# Mutating a minibinder against allophycocyanin subunit beta-18

The target was allophycocyanin subunit beta-18 from *Aglaothamnion neglectum*.

Target sequence: MQDTITNILNKYDLTGKYLDNNALTQITTYLNTALQRLEVVEIIQSQSSKIIKEAAARMYSEQPELLRPGGNSYTTRKYAMCLRDIEYYLRYATYAIIAGNNDILNERVLDGLKDTYNSLNVPIAPTVRSIQIMEEIIHNEISKQDLKIIKKSIISEPFDHMIQNLSEQDI

Starting binder: SREEQIARIAELLRMVDRYMDLLEELAEDDGQDRPMLSVRYREGARIRRKLQADYDGLRREEAAARARR

Co-folded model of the target and the binder:
């Protein structure tokens, strides 16, 4: 899609011709999708604190052993680190939504993440679960909005990418 | 028709202006990867520039055509 728009603009810059109906239709499709991406991000950012806290609460409700002696979130520090990590994943998911691709997730979030968790004895499954819950919360929140039609794939793509990458094995 | 083309471009100008306004609003928040927002903003500006040029040119041709009648 973005390569198509770049090609259109390059073609018309070289020739100086007016955009024809096909070019105008392609630009319309591009801008509609781009606007939907930013509207989703605006909603996510306006509710980020709620999303992060709710996702953590639901994850720990499902896995309360993490908060007990011997659990990986047993201490105020480890609990706070979990919340910081959840915020980090949510923030970079919004950057991927804006970009329309997952390259920033690969470069800034996922590269070496499983190795880091393994070296620290941090289980990956709770992280995957928190990302799944955030995706669910965001879908529910967007469905409550009185908005134009939004493609659900705009929301799902970055979250599913992280889930799949972190769930892939790996030995 | 030219009038239809002008109307489509006018709507696209509103859409790209809203897109660029939203990018500015997001950049005012505490975002740490501002290079991505800048890339999308420059793309929006490029689209807008071509749309505006076509709009202005088509409006001039429409005015000239009406003056000949």
């Amino acid at each position: 899609m973005q390569d198509t728009i770049t090609n259109i603009l390059n073609k018309y810059d070289l020739t100086g011709k007016y955009l024809d109906n096909n070019a105008l239709t392609q630009i319309t499709t591009y801008l509609n999708t781009a606007l939907q991406r930013l509207e989703v991000v605006e909603i996510i950012q306006s509710q980020s604190s709620k999303i992060i806290k709710e996702a953590a609460a639901r994850m720990y409700s499902e896995q309360p052993e993490l908060l007990r002696p011997g659990g990986n979130s047993y201490t105020t520090r480890k609990y706070a680190m979990c919340l910081r990590d959840i915020e980090y994943y949510l923030r970079y998911a919004t950057y991927a939504i804006i970009a329309g691709n997952n390259d920033i997730l690969n470069e800034r979030v996922l590269d070496g993440l499983k190795d880091t968790y393994n070296s620290l004895n941090v289980p990956i499954a709770p992280t995957v679960r928190s990302i799944q819950i955030m995706e669910e919360i965001i879908h529910n929140e967007i469905s409550k909005q009185d908005l134009k039609i939004i493609k659900k794939s705009i929301i799902s793509e970055p979250f599913d990418h992280m889930i799949q990458n972190l769930s892939e094995q790996d030995i | 028709s030219r009038e239809e083309q002008i109307a489509r471009i006018a709507e696209l100008l509103r859409m790209v202006d809203r897109y660029m306004d939203l990018l500015e609003e997001l950049a005012e928040d505490d975002g740490q990867d501002r290079p991505m927002l800048s890339v999308r903003y420059r793309e929006g500006a490029r689209i807008r520039r071509k749309l505006q040029a076509d709009y202005d040119g088509l409006r001039r041709e429409e005015a000239a055509a009406r003056a000949r009648r």

None of these binders was made or assayed, so every structure and binding effect is a prediction.

## Step 1: L22W

My read on L22W was probably no real difference in predicted affinity. In the binder's first helix, leucine had rested against target L38, and the larger tryptophan also reached L35, E39 and E42. Binder L26 lost contact with target V41, which may have offset the extra coverage. The starting design remained the template for further mutations.

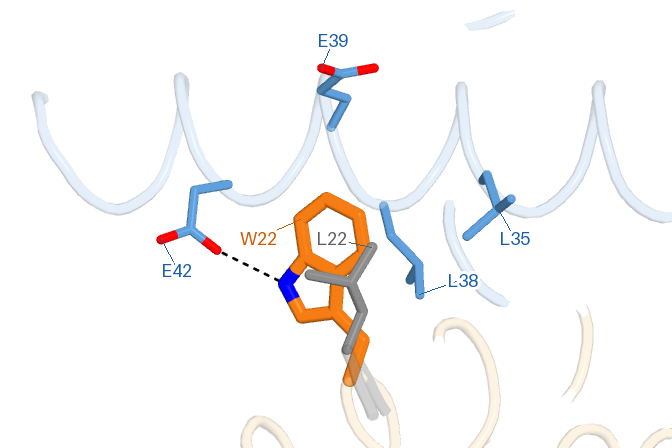
L22W beside target L35, L38, E39 and E42, with the old side chain gray, the new one orange and target residues blue. In every panel, a dashed line is a polar contact in that particular model; the discussion ignores those that don't recur across predictions.

## Step 2: L23V

L23V left the design a slightly stronger binder in the prediction. This first-helix leucine had leaned on target L38, which the shorter valine only grazed. Elsewhere, binder L26 gained contact with target E42, and binder R34 and M36 with target Y95, so the benefit may have come from the surroundings settling differently. L23V entered the template.

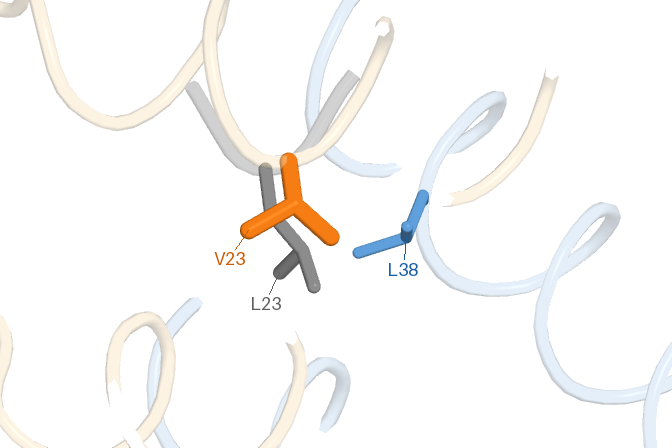
L23V beside target L38.

## Step 3: E25R, R34T and D54T

E25R, R34T and D54T were worth a look, because together they hardly moved predicted binding. In the first helix, R25 turned a like-charge pairing with target E42 into a salt bridge. In the loop, T34 stayed against target Y95 but lacked arginine's hydrogen bond to Q45. In the second helix, T54 preserved the contact with target Y18 and the bond to the L19 backbone. Binder R18 lost its salt bridge to target E39, so gains and losses may have cancelled. None was kept.

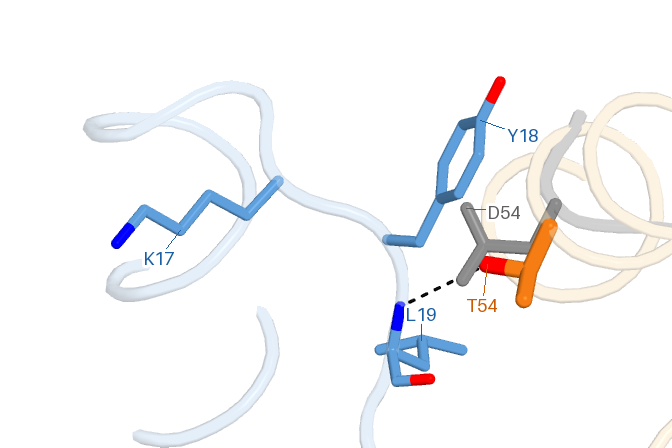
D54T beside target K17, Y18 and L19.

## Step 4: E43F

With E43F, the binder appeared to hold the target about as tightly in the model. The second-helix glutamate had hydrogen-bonded to target Y30 while sitting near the similarly charged D3. Phenylalanine instead lay against target Q2, I5 and Y30. Giving up a hydrogen bond for nonpolar contact and less repulsion seemed an even trade, and the template stayed unchanged.

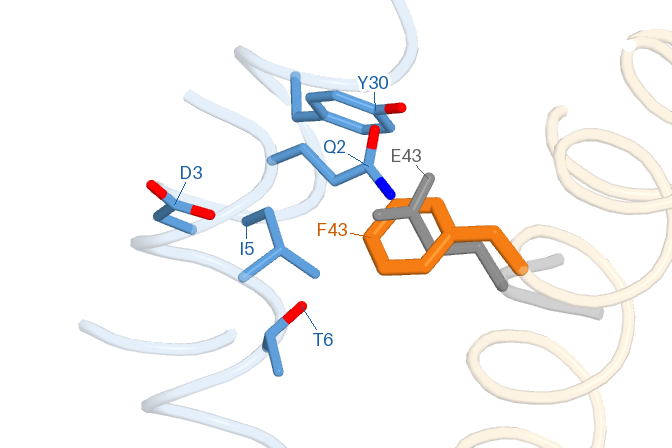
E43F among target Q2, D3, I5, T6 and Y30.

## Step 5: M36E, L37A and E43F

I read M36E, L37A and E43F as a probable gain in computed affinity. Loop residue M36 had touched target Y95 and I98, and second-helix L37 had touched I98; neither replacement made a lasting contact. F43 again met target Q2, I5 and Y30, while binder R18 switched its salt bridge from target E39 to E42.

Since E43F alone had been neutral, the gain presumably needed at least one of the other mutations, though their lost contacts did not explain it. All three were carried forward.

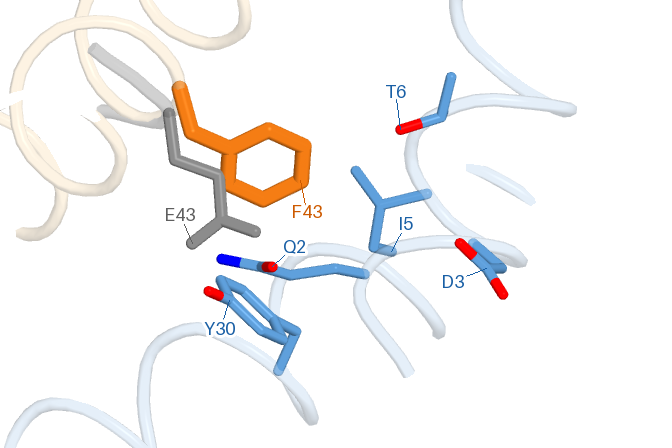
E43F with target Q2, D3, I5, T6 and Y30.

## Step 6: R34K and R40Q

R34K and R40Q left a binder predicted to be weaker. In the loop, R34 had hydrogen-bonded to target Q45 and T94 and lain against Y95 and I98; lysine kept only Y95. In the second helix, R40 had rested on target I98, which glutamine merely brushed. Arginine's reach and branched hydrogen-bonding group may have mattered, but the two effects could not be separated. The template kept both arginines.

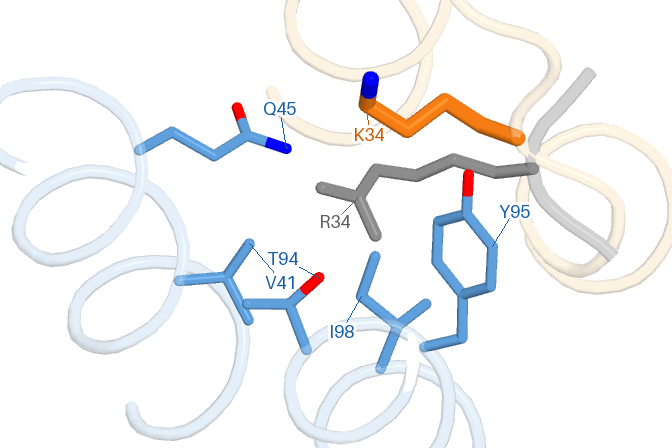
R34K near target Q45, T94, Y95 and I98.

## Step 7: Q32G and R46T

Q32G with R46T deserved a look, because the pair slightly improved predicted binding. Glycine removed the loop's hydrogen bond to target R91. Second-helix T46 only skimmed target L9, giving up arginine's hydrogen bond to N10 and salt bridge to D13.

Those exposed polar contacts may have been worth little, given competition from water. Meanwhile, binder R18 regained target E39 and binder D30 settled against target Y95. Both mutations joined the template, with neither creditable alone.

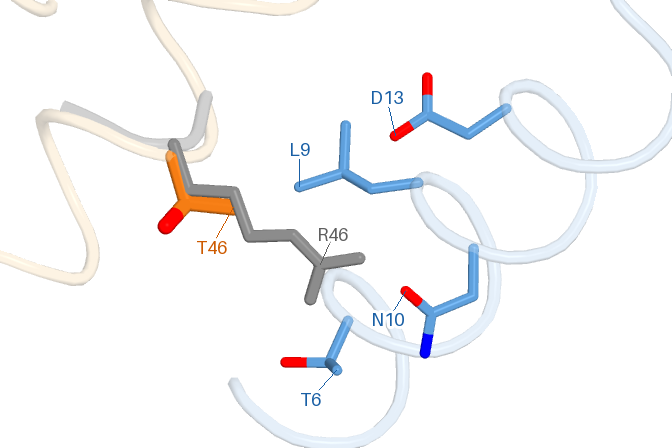
R46T beside target T6, L9, N10 and D13.

## Step 8: Q5T, R40Q and T46R

With Q5T, R40Q and T46R, the modelled binder appeared to bind less tightly. First-helix T5 lost glutamine's hydrogen bond to the target L19 backbone, plausibly for lack of reach. Q40 stayed on target I98 and bonded to Q2, while R46 recovered its interactions with target L9, N10 and D13. The added polar contacts did not rescue the combination, and it was dropped.

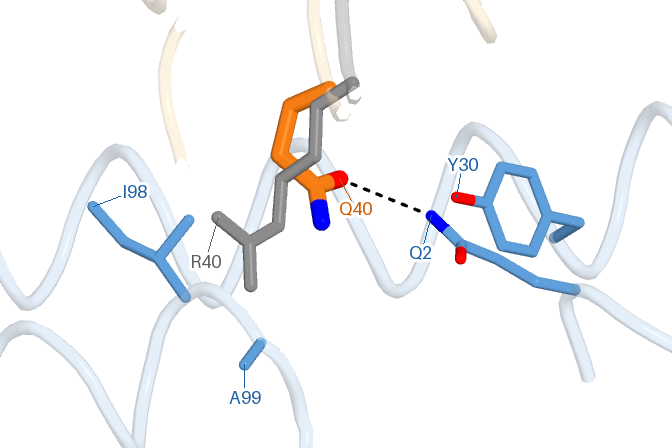
R40Q near target Q2, Y30, I98 and A99.

## Step 9: Q5W, L26H and R34W

My reading of Q5W, L26H and R34W was a probable loss in predicted affinity. W5 retained the bond to the target L19 backbone. In the first helix, H26 kept target V41 and Q45 and reached I98, but gave up L38 and E42. W34 still covered target Y95 and I98 without arginine's bonds to Q45 and T94. Binder R18 also lost target L35 and E39, so a looser first helix was one possible cause. The template stood.

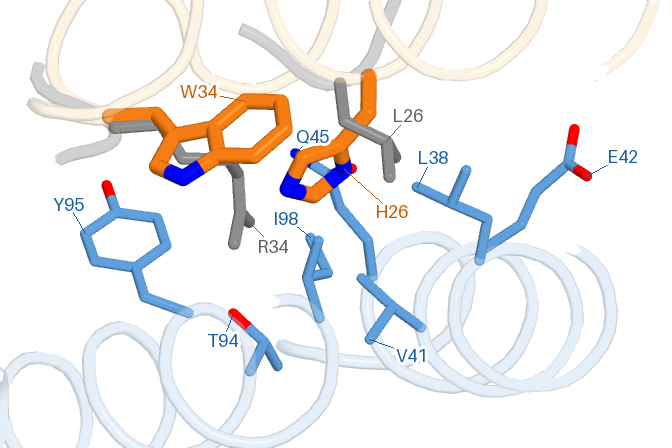
L26H and R34W among target L38, V41, E42, Q45, T94, Y95 and I98.

## Step 10: L22W and T46R

L22W and T46R made for a weaker binder by prediction. Where leucine had touched target L38 and E42, W22 added L35, E39 and a hydrogen bond to E42. R46 again engaged target N10 and D13. Both sites looked better connected, but binder R18 lost its bridge to target E39, perhaps because the indole competed for that space. Neither mutation was retained.

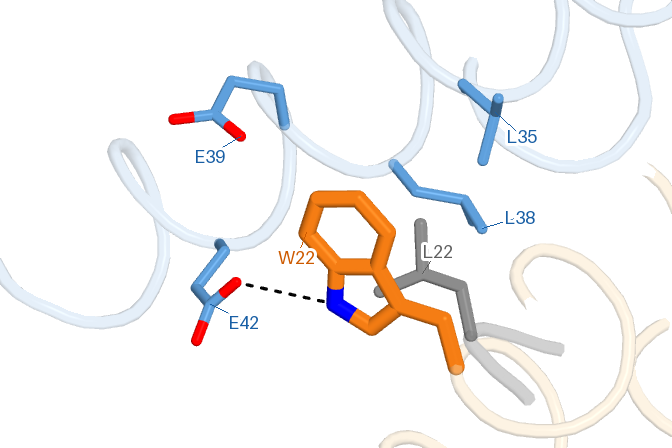
L22W against target L35, L38, E39 and E42.

## Step 11: Q5W, I9V and M15Y

Q5W, I9V and M15Y merited a look, because together they severely impaired computed binding. All lay in the first helix. W5 kept the bond to the target L19 backbone, and V9 still touched target L24. M15 had spanned target L31, N32 and L35, whereas tyrosine met only L35. A rigid ring may have fitted this surface less well than flexible methionine, although that mutation was never isolated. The set was discarded.

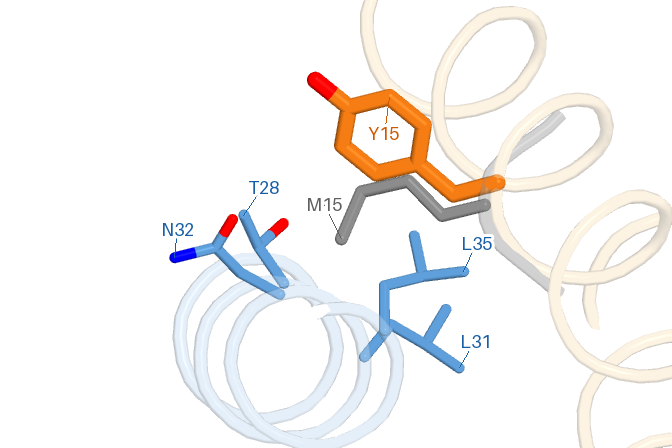
M15Y near target T28, L31, N32 and L35.

## Step 12: R18N

With R18N, the binder was predicted to hold the target far less tightly. This first-helix arginine had laid its side chain along target L35 and formed salt bridges with E39 and E42. Short, neutral asparagine scarcely reached L35 and paired with neither glutamate. As a lone mutation, it strongly suggested that this acidic patch rewarded length and positive charge. R18 stayed.

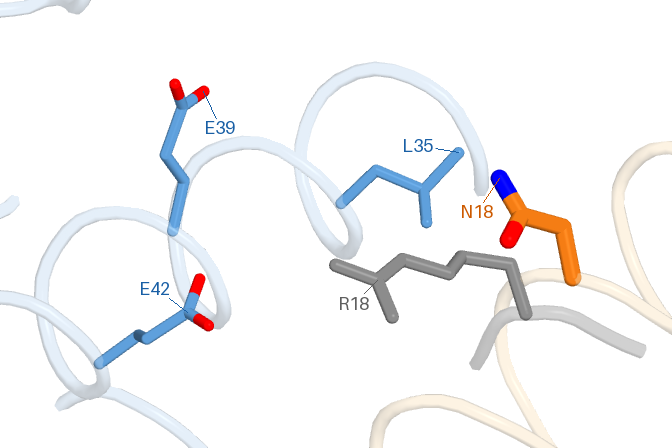
R18N beside target L35, E39 and E42.

## Step 13: L22W and D30Y

I took L22W with D30Y to be a probable loss in modelled affinity. W22 again spread from target L38 and E42 onto L35 and E39. At the end of the first helix, tyrosine maintained aspartate's contact with target Y95 and added V41, Q45 and I98.

Binder R18, however, lost target L35 and E39. That again hinted at competition with W22, though L22W alone had been neutral on the starting design. The template did not change.

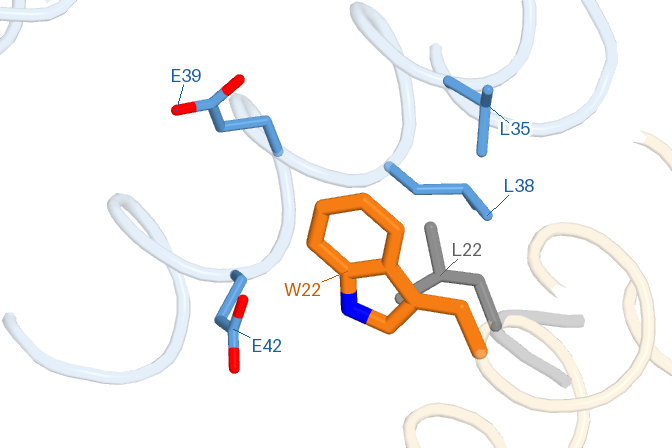
L22W with target L35, L38, E39 and E42.

## Step 14: Y19F, D29T and P35L

Y19F, D29T and P35L left the design a weaker binder in the calculation. In the first helix, F19 preserved tyrosine's contacts with target L31, A34, L35 and L38, and T29 hydrogen-bonded to target Q45, which aspartate had hardly reached. In the loop, replacing proline removed its contacts with target Y95 and I104. Losing those, along with proline's backbone restraint, was a plausible but unproven cause. None was adopted.

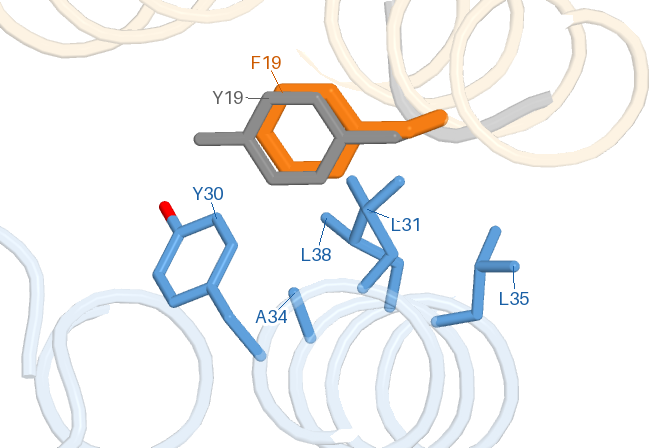
Y19F among target Y30, L31, A34, L35 and L38.

## Step 15: R40I

R40I was worth examining, because it sharply reduced predicted binding. Isoleucine kept arginine's contact with target I98 and added A99, so the local contacts did not explain the drop. Farther away, binder M15 lost target L35, and binder Y19 lost target L31 and L35. The second-helix mutation may have altered how the first helix sat. The template retained R40.

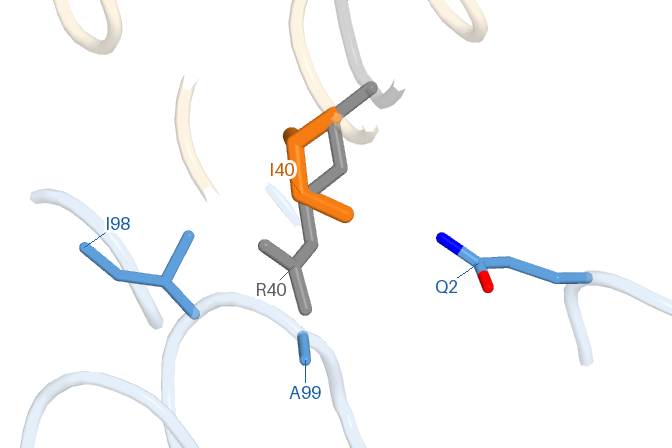
R40I near target Q2, I98 and A99.

## Step 16: G57L

With G57L, the binder appeared to bind far less tightly in the model. The second-helix glycine had hydrogen-bonded through its backbone to target Y18, and leucine replaced that bond with side-chain contact. Binder L22 also lost target E42, and binder L26 lost target Q45. The added bulk probably prevented a close approach to target Y18 and shifted the binder. G57 was kept.

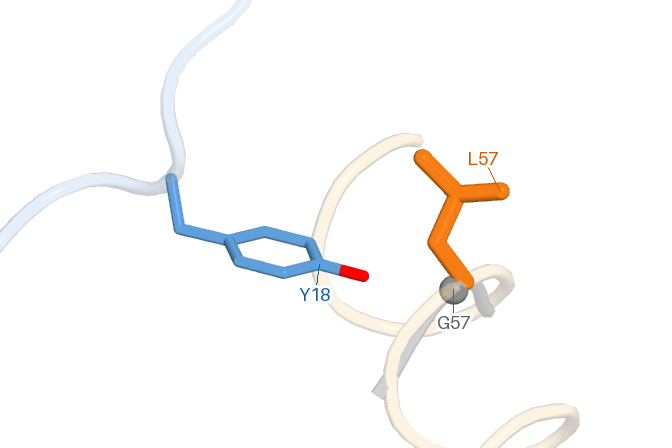
G57L beside target Y18.

## The final design

The best design was the template from step 7, carrying L23V, Q32G, M36E, L37A, E43F and R46T. It was predicted to bind far better than the starting design, with a confidently modelled interface.

Final binder: SREEQIARIAELLRMVDRYMDLVEELAEDDGGDRPEASVRYRFGATIRRKLQADYDGLRREEAAARARR

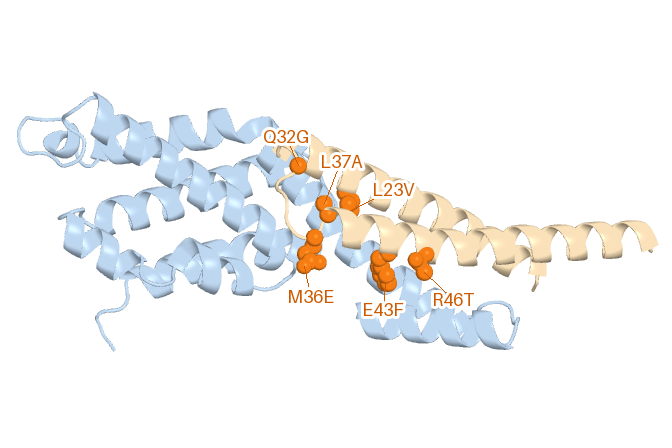
The final complex, with the target pale blue, the binder pale orange and side chains that differ from the start as orange spheres.

## What the predictions favored

The favored first helix laid a largely nonpolar face (I9, L12, M15, V16, Y19, L22, V23 and L26) along target residues from L24 to Q45. Beside it, binder position 18 called for a long, positive side chain reaching target E39 and E42.

In the binder's loop, hydrogen-bonding R34 and rigid P35 covered the region around target Y95, although both were changed only alongside other mutations. In the second helix, the predictions preferred arginine at 40 and glycine at 57, the latter leaving room for target Y18. Nonpolar F43 and I47 covered target I5 and Y30, while binder Q5, K50 and D54 hydrogen-bonded to the backbone of the target's K17–L19 loop.

The clearest things to avoid in the binder were a short, neutral residue at 18, isoleucine at 40 and bulk at 57. Larger aromatics in the first helix never improved predicted binding, even when they touched more of the target, and their new contacts repeatedly came with losses elsewhere.